The target was an SH3 domain-containing protein from Sphingomonadales, with the sequence: MRSGPGRTYPATWLYVRADLPVRVVDTFKEWRKVEDPSGTQGWFLGTLVSSTRTAIVQGDVPAPMHERAGGGKLLWRAAPGVVGRLSQCQSGWCRFDVHGQAGWVETSRLWGVEQGEVLP

The starting design was an 89-residue minibinder: QNYIINNSGVDKIPKNATKEQVREILEEMKRSGSHPKYVLKALAESSNLSKKDKKIFLKHVRKIKRSRSKKAYKEIKKILKFIEDLEKQ

Here is the predicted structure of the unmutated complex.
């Protein structure tokens, strides 16, 4: 992450968490300004920002992961700070996959997806 | 709960990390129980520690074979103590 949209701007942070979700908040040429889950903002070369959709669990307690959108059998609980991949989002639920352990999670418990956002 | 997934850890390291920032990140790694060698190497290299102090830090890191071992935990505690002593100067 750099302080500005160019190779001449100083690096500010080294990211070490795989699939950490970020939100693109600005664009300049091949550069993207992103916001991370902690509110830190800065610039990446656009090729370093994956289109793979991911989220991080937010809140103070583990988030329930259910077999279906809307509920059903509880399969897993994901602790705060757990990162996983999103494959489908609908009606306030997303399918959240942590290295093959998957379940549906309410979007209110995830950072990296907008409330009401649909992912096909 | 029988079904808890817990694989959280350190997300990012500041460039030119101060001794205080290095200590805080090491404490987070100790608390989380996750001590990946590549993160420890990156922490030392991104710090504003002297070349000599980076070598001491990395000497302890090289003794770690597995990120979740008793050996890794012992080495993290030694590195943490080393950094704390540097802060007191």
């Amino acid at each position: 992450m750099r302080s500005g949209p160019g190779r001449t701007y100083p690096a500010t942070w080294l990211y070490v968490r795989a699939d950490l979700p970020v939100r693109v908040v600005d664009t300049f040429k091949e550069w993207r300004k992103v916001e991370d889950p902690s509110g830190t903002q800065g610039w990446f070369l656009g090729t370093l920002v994956s289109s793979t959709r991911t989220a991080i669990v937010q809140g103070d307690v583990p988030a329930p992961m259910h077999e279906r959108a809307g509920g059903g059998k509880l399969l897993w609980r994901a602790a705060p700070g757990v990162v996983g991949r999103l494959s489908q989002c609908q009606s306030g639920w997303c399918r959240f996959d942590v290295h093959g352990q998957a379940g549906w999670v309410e979007t209110s418990r995830l950072w990296g997806v907008e409330q009401g956002e649909v992912l096909p | 709960q029988n079904y808890i997934i817990n694989n959280s850890g350190v997300d990012k390291i500041p460039k030119n990390a101060t001794k205080e920032q290095v200590r805080e990140i090491l404490e987070e790694m100790k608390r989380s129980g996750s001590h990946p060698k590549y993160v420890l190497k990156a922490l030392a290299e991104s710090s504003n520690l002297s070349k000599k102090d980076k070598k001491i830090f990395l000497k302890h890191v090289r003794k770690i074979k597995r990120s979740r071992s008793k050996k890794a935990y012992k080495e993290i505690k030694k590195i943490l103590k080393f950094i704390e002593d540097l802060e007191k100067q």

The site had two parts. The binder's first strand paired with the target's backbone around Arg77 and Ala79, beside a hydrophobic patch formed by Met65, Trp76, Val82 and Val98. Its second strand and flanking loops ran along the target from Ala11 to Arg17, where the binder's Asp11 formed a salt bridge. All structures and outcomes described here were computed, not measured.

Round 1 combined S8E, K12Y, I13T and P14Y. The binder's Ser8 had touched the target's Gly81, Ile13 its Val16 and Pro14 its Trp13, while Lys12 had lain against the target's Trp13, Tyr15 and Thr40 and bonded to its Asp36 and Ser38. The modelled interface deteriorated severely. No reliable pose emerged, and although losing the Lys12 salt bridge was a plausible cause, the four mutations could not be separated.

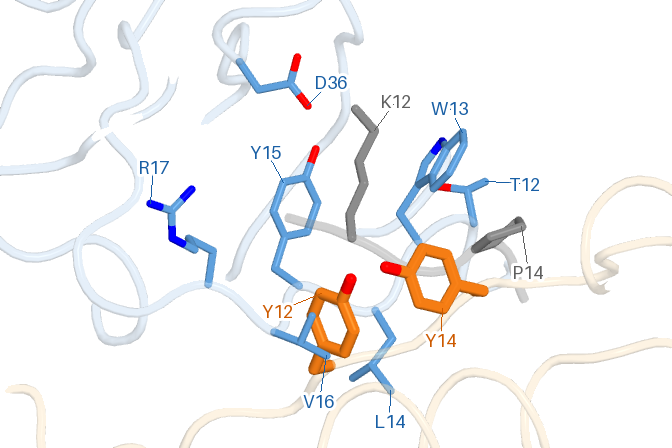
K12Y and P14Y, overlaid on the earlier pose near target Trp13, Tyr15 and Asp36, with old side chains gray, new ones orange and target residues blue. Each close-up shows one of several predicted models, with close polar atoms joined by dashes; the text goes by what most predictions agree on, which may be fewer bonds.

Round 2 introduced N6D, N7H, P14R and V39T. The original residues had contacted, respectively, the target's Ala79, Arg17, Trp13 and Val16. This variant scored far below the starting design. Asp6 only grazed the target, and His7 gave up the hydrogen bond to Arg17 and displaced Ser8 as the partner of the target's Gly81. Arg14 and Thr39 kept their contacts, so a disturbed loop may have contributed.

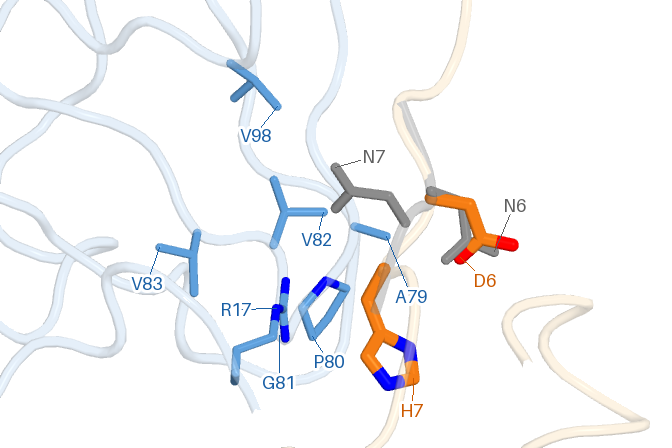
N7H and N6D near target Arg17, Ala79 and Gly81.

In round 3, K15I replaced a loop lysine that had rested on the target's Ala11, Thr12 and Trp13 and shared a backbone hydrogen bond with Thr12. The mutation was predicted to improve binding, and the variant became the running best. Ile15 kept those contacts and also reached the target's Leu14, suggesting that a branched hydrophobic side chain suited this surface. The first strand appeared to slip by one residue as well: the binder's Asn2 took over from Tyr3 at the target's Trp76 and Arg77, and Ile4 now lay at the hydrophobic patch, where Ile5 had been.

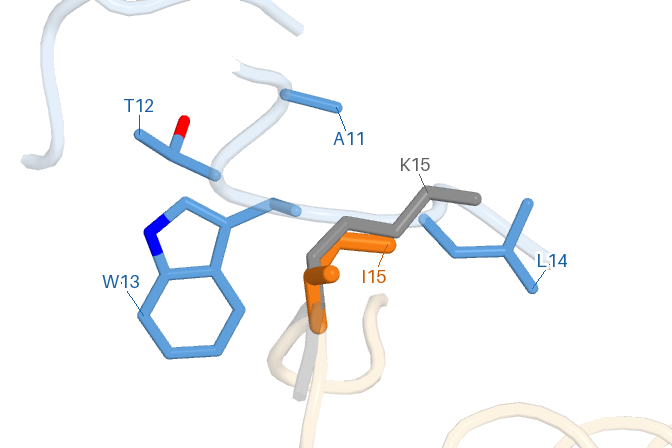
K15I beside target Ala11, Thr12, Trp13 and Leu14.

Round 4 tested Y3D, at a tyrosine now lying against the target's Pro62 and Arg77. It was predicted to be neutral and was not kept. Asp3 formed a salt bridge with Arg77, which perhaps only compensated for the lost aromatic packing.

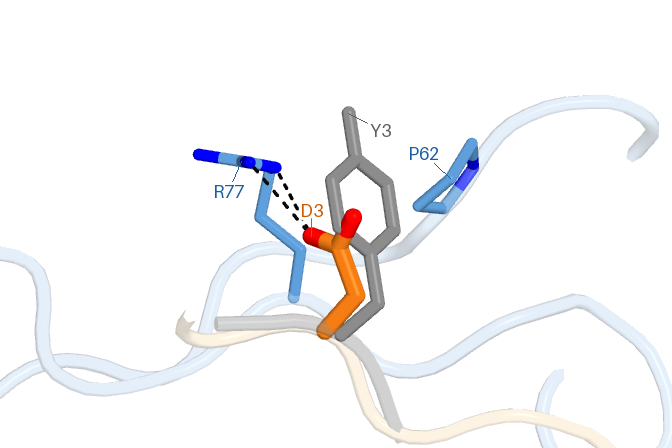
Y3D with target Pro62 and Arg77.

In round 5, Y73L altered a residue of the binder's fourth helix that had no persistent contact with the target. The variant scored level with the running best and was set aside. Leu73 also stayed clear of the interface, consistent with the lack of effect.

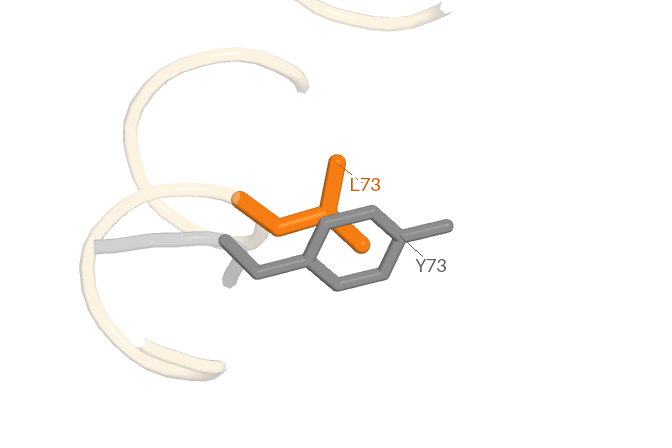
Y73L, with no target residue near enough to show.

Round 6 brought together N2Q, Y3E, P14W and Y38F. The binder's Asn2 had hydrogen-bonded to the target's backbone at Leu75 and Arg77 and touched its Trp76. Tyr3 had met the target's Pro62 and Arg77, Pro14 its Trp13, and Tyr38, marginally, its Val16. The set was predicted to be strongly deleterious. The binder could not be placed with confidence, and with both strands altered, no single cause could be identified.

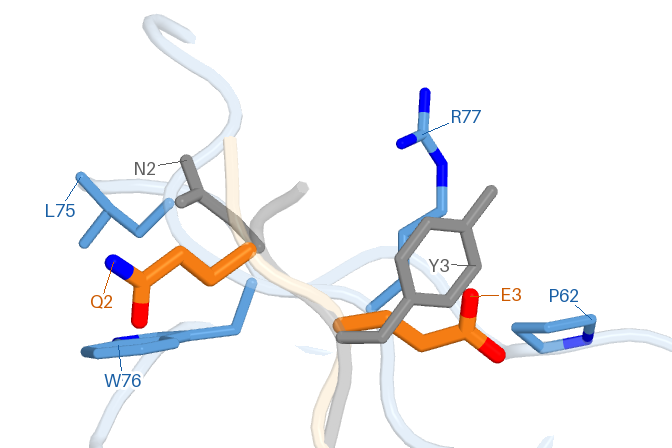
N2Q and Y3E near target Pro62, Leu75, Trp76 and Arg77.

Round 7 comprised N6T, I15L, Y38K and I76Y. The binder's Asn6 had bonded to the target's Arg17 and touched its Gly81, Ile15 had covered target residues Ala11 to Leu14, Tyr38 had brushed its Val16, and Ile76 had been off the interface. The variant came out far behind in the prediction. Thr6 lost the hydrogen bond, Leu15 no longer reached the target's Trp13 or Leu14, and the binder's Asn2 and Ile4 shed contacts. Both parts of the site seemed to have loosened.

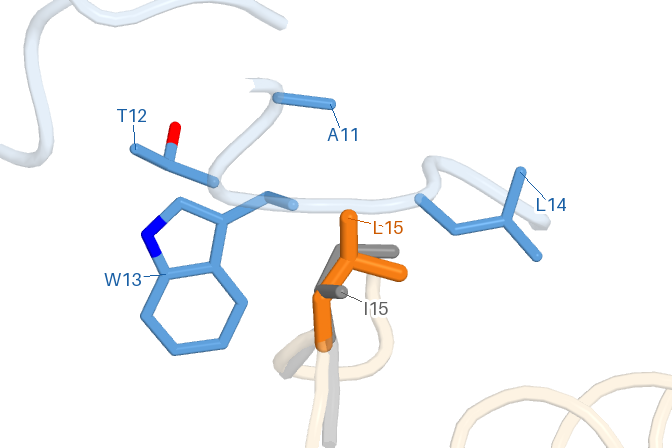
I15L against target Ala11, Thr12, Trp13 and Leu14.

Round 8 made four helix mutations: K19P, K30I, Y38S and I76L. Of the binder residues replaced, only Tyr38 had reached the target, and then only glancingly at Val16. The modelled interface improved, and all four passed into the running best. None of the new residues touched the target consistently, but the binder's Ser8 gained a hydrogen bond to the target's Arg17. The benefit may have been indirect, through the fold supporting the binding loop, and could not be assigned to any one mutation.

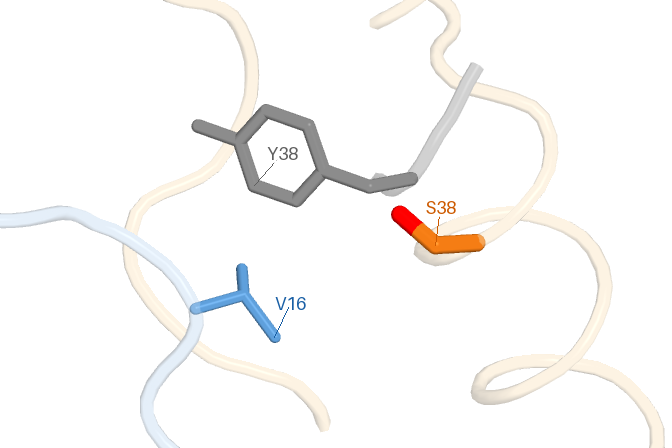
Y38S near target Val16.

In round 9, V39S changed a valine in the binder's second helix that had leaned on the target's Val16. It was predicted to impair binding and was discarded. Ser39 made only faint contact, and the binder's Asn6 and Ser8 lost their hydrogen bonds to the target's Arg17, although Asn7 gained one. Serine was probably too small and polar to cover the target's valine.

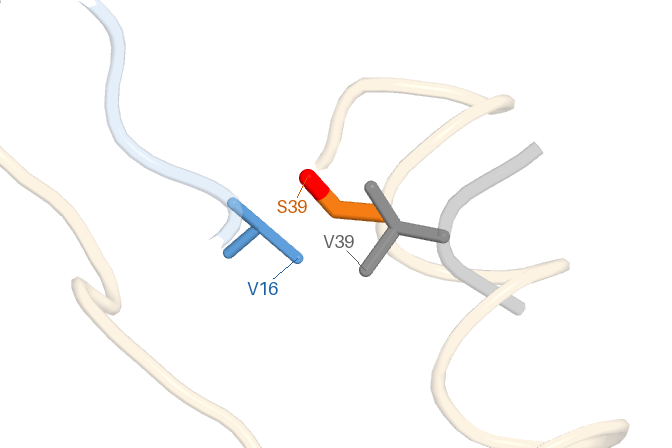
V39S facing target Val16.

Round 10 tried V39I at the same contact with the target's Val16. The prediction was essentially unchanged, and valine was retained. Ile39 preserved the packing, implying that the position needed hydrophobic bulk but gained nothing from an extra carbon.

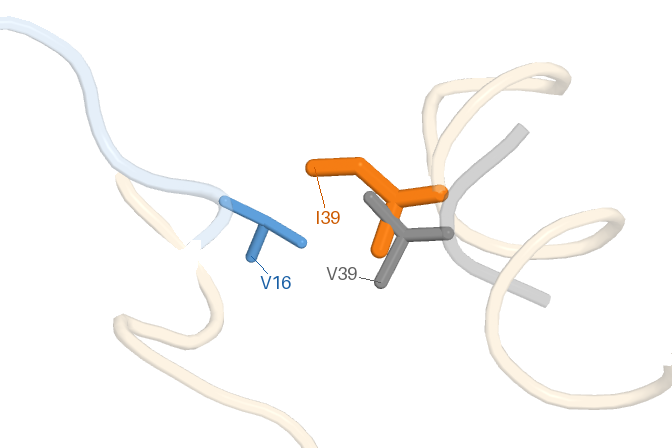
V39I facing target Val16.

Round 11 tested K12E alone. The binder's lysine had stretched across the target's Trp13, Tyr15 and Thr40, forming a salt bridge with its Asp36 and a hydrogen bond with its Ser38. The variant scored far below the running best. It had no dependable pose, most likely because glutamate put a negative charge beside Asp36 and offered a shorter chain for the aromatic rings to rest against.

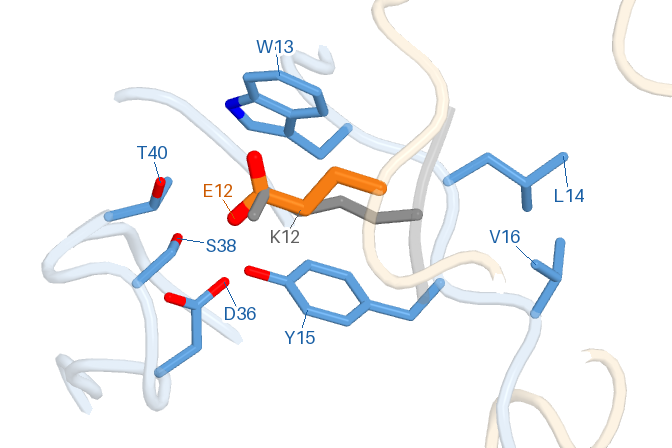
K12E, overlaid on the earlier pose, among target Trp13, Tyr15, Asp36, Ser38 and Thr40.

In round 12, P14L replaced the second-strand proline that had sat against the target's Trp13. The mutation was predicted to be deleterious. The binder's new leucine still touched Trp13, so contacts alone did not explain the result. Proline's ring may have held the backbone in a favorable shape, which would also fit the tyrosine, arginine and tryptophan variants, though those carried other mutations.

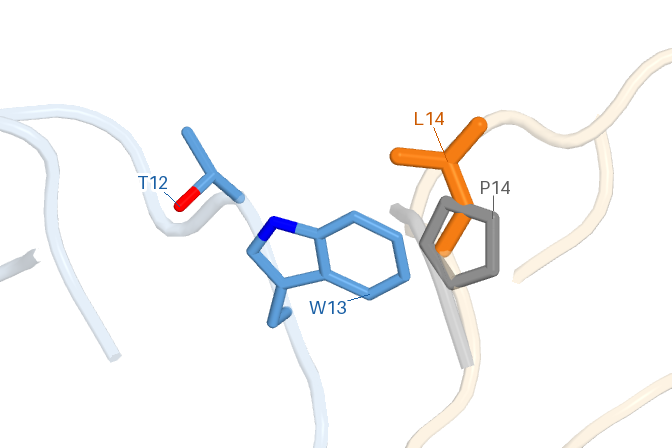
P14L beside target Thr12 and Trp13.

Round 13 combined I4E, S8A, I15L and H60F. The binder's Ile4 had nestled among the target's Met65, Trp76, Ala78, Val82, Val98 and Gln101, with backbone bonds to its Arg77 and Ala79. Ser8 had bonded to the target's Arg17, Ile15 had covered its Ala11 to Trp13, and His60 had made no lasting contact. The variant came out behind in the prediction. Glu4 left the hydrophobic patch, as might be expected of a charged residue, and the strand slipped back so that the binder's Ile5 met the target's Met65 and Trp76. Ala8 also lost the bond to Arg17, and Leu15 the contact with Trp13, so the cost may have been shared.

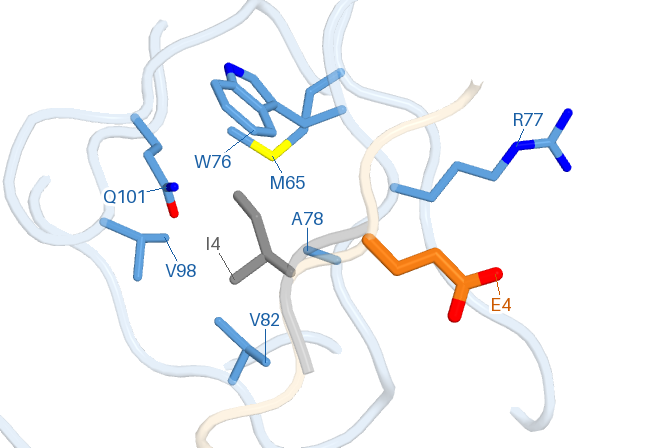
I4E near target Met65, Trp76, Val82 and Val98.

Round 14 introduced N6D, S8A, I15K and A72S. The binder's Asn6 and Ser8 had both hydrogen-bonded to the target's Arg17, Ile15 had reached its Trp13, and Ala72 had lain away from the site. The modelled interface deteriorated. Asp6 and Ala8 settled against the target's Ala79 and Gly81 instead of Arg17, Lys15 missed Trp13, and the first strand again returned to its earlier pairing. Any of these changes could have contributed.

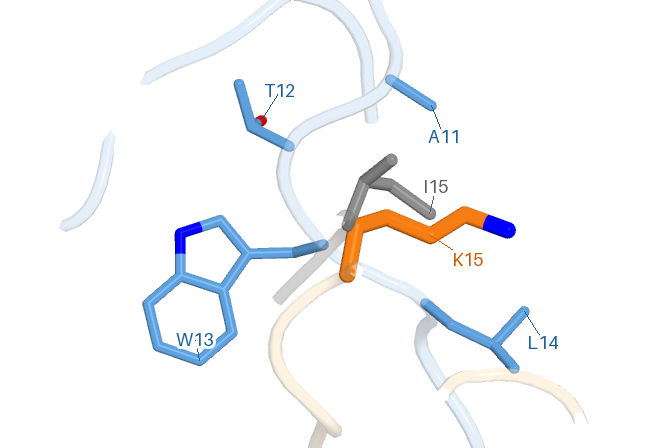
I15K beside target Ala11, Thr12, Trp13 and Leu14.

In round 15, Y3K placed a positive charge where tyrosine had contacted the target's Pro62 and Arg77. It was predicted to be neutral and was not adopted. Lys3 only skimmed the target's Trp76 and Arg77. Since both charges had been tolerated here, this side chain apparently contributed little.

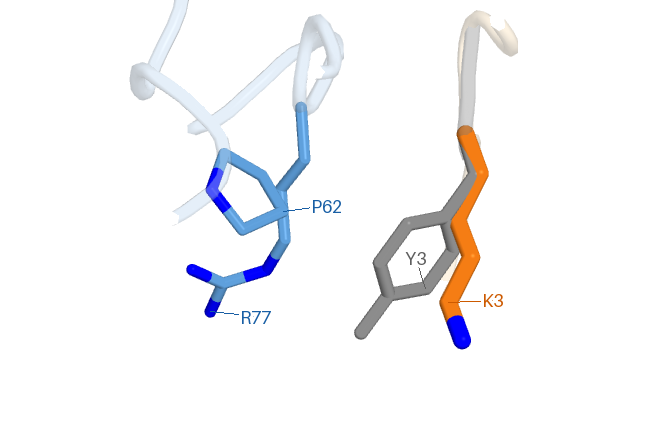
Y3K with target Pro62 and Arg77.

Round 16 tested Q1I, at the binder's N-terminal glutamine, which had scarcely touched the target's Arg77. The variant scored below the running best. Ile1 packed more fully against Arg77, so the contacts offered no explanation for the decline.

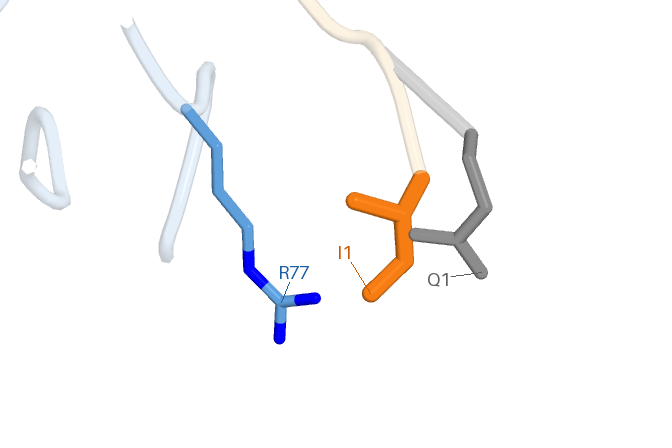
Q1I next to target Arg77.

The best design was therefore that of round 8, carrying K15I, K19P, K30I, Y38S and I76L. It scored far above the starting design and had a confidently predicted interface.

Its sequence was: QNYIINNSGVDKIPINATPEQVREILEEMIRSGSHPKSVLKALAESSNLSKKDKKIFLKHVRKIKRSRSKKAYKELKKILKFIEDLEKQ

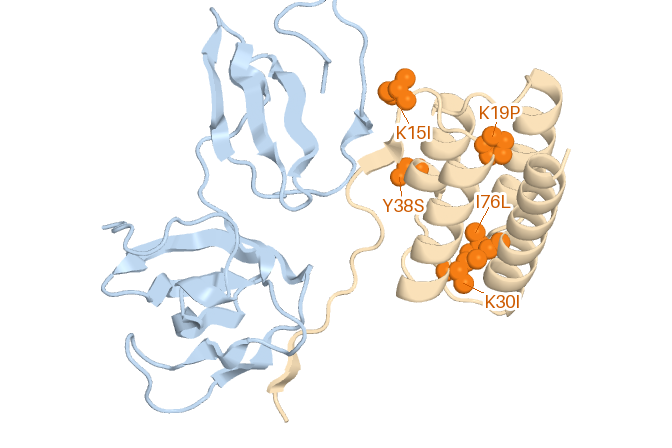
The final complex, with the target pale blue, the binder pale orange and side chains that differ from the start as orange spheres.

Overall, the predictions favored a binder that paired a strand with each part of the site. In the first part, Asn2 and Ile4 supplied the backbone bonds, and Ile4 occupied the target's hydrophobic patch. In the second, the binder did best with lysine at position 12 to meet the target's Asp36, proline at 14 against its Trp13, isoleucine at 15 over its Ala11 to Trp13, and valine or isoleucine at 39 against its Val16. Between the strands, the binder's polar Asn6 and Ser8 and acidic Asp11 engaged the target's Arg17, although their individual worth was not isolated. Binder positions 3 and 73 tolerated the substitutions tried singly. The predictions argued most strongly against a negative charge at position 12, and also against serine at 39, leucine at 14 and isoleucine at 1. On the weaker evidence of combined mutations, they disfavored a charge at position 4 and the loss of the loop's hydrogen bonds to the target's Arg17.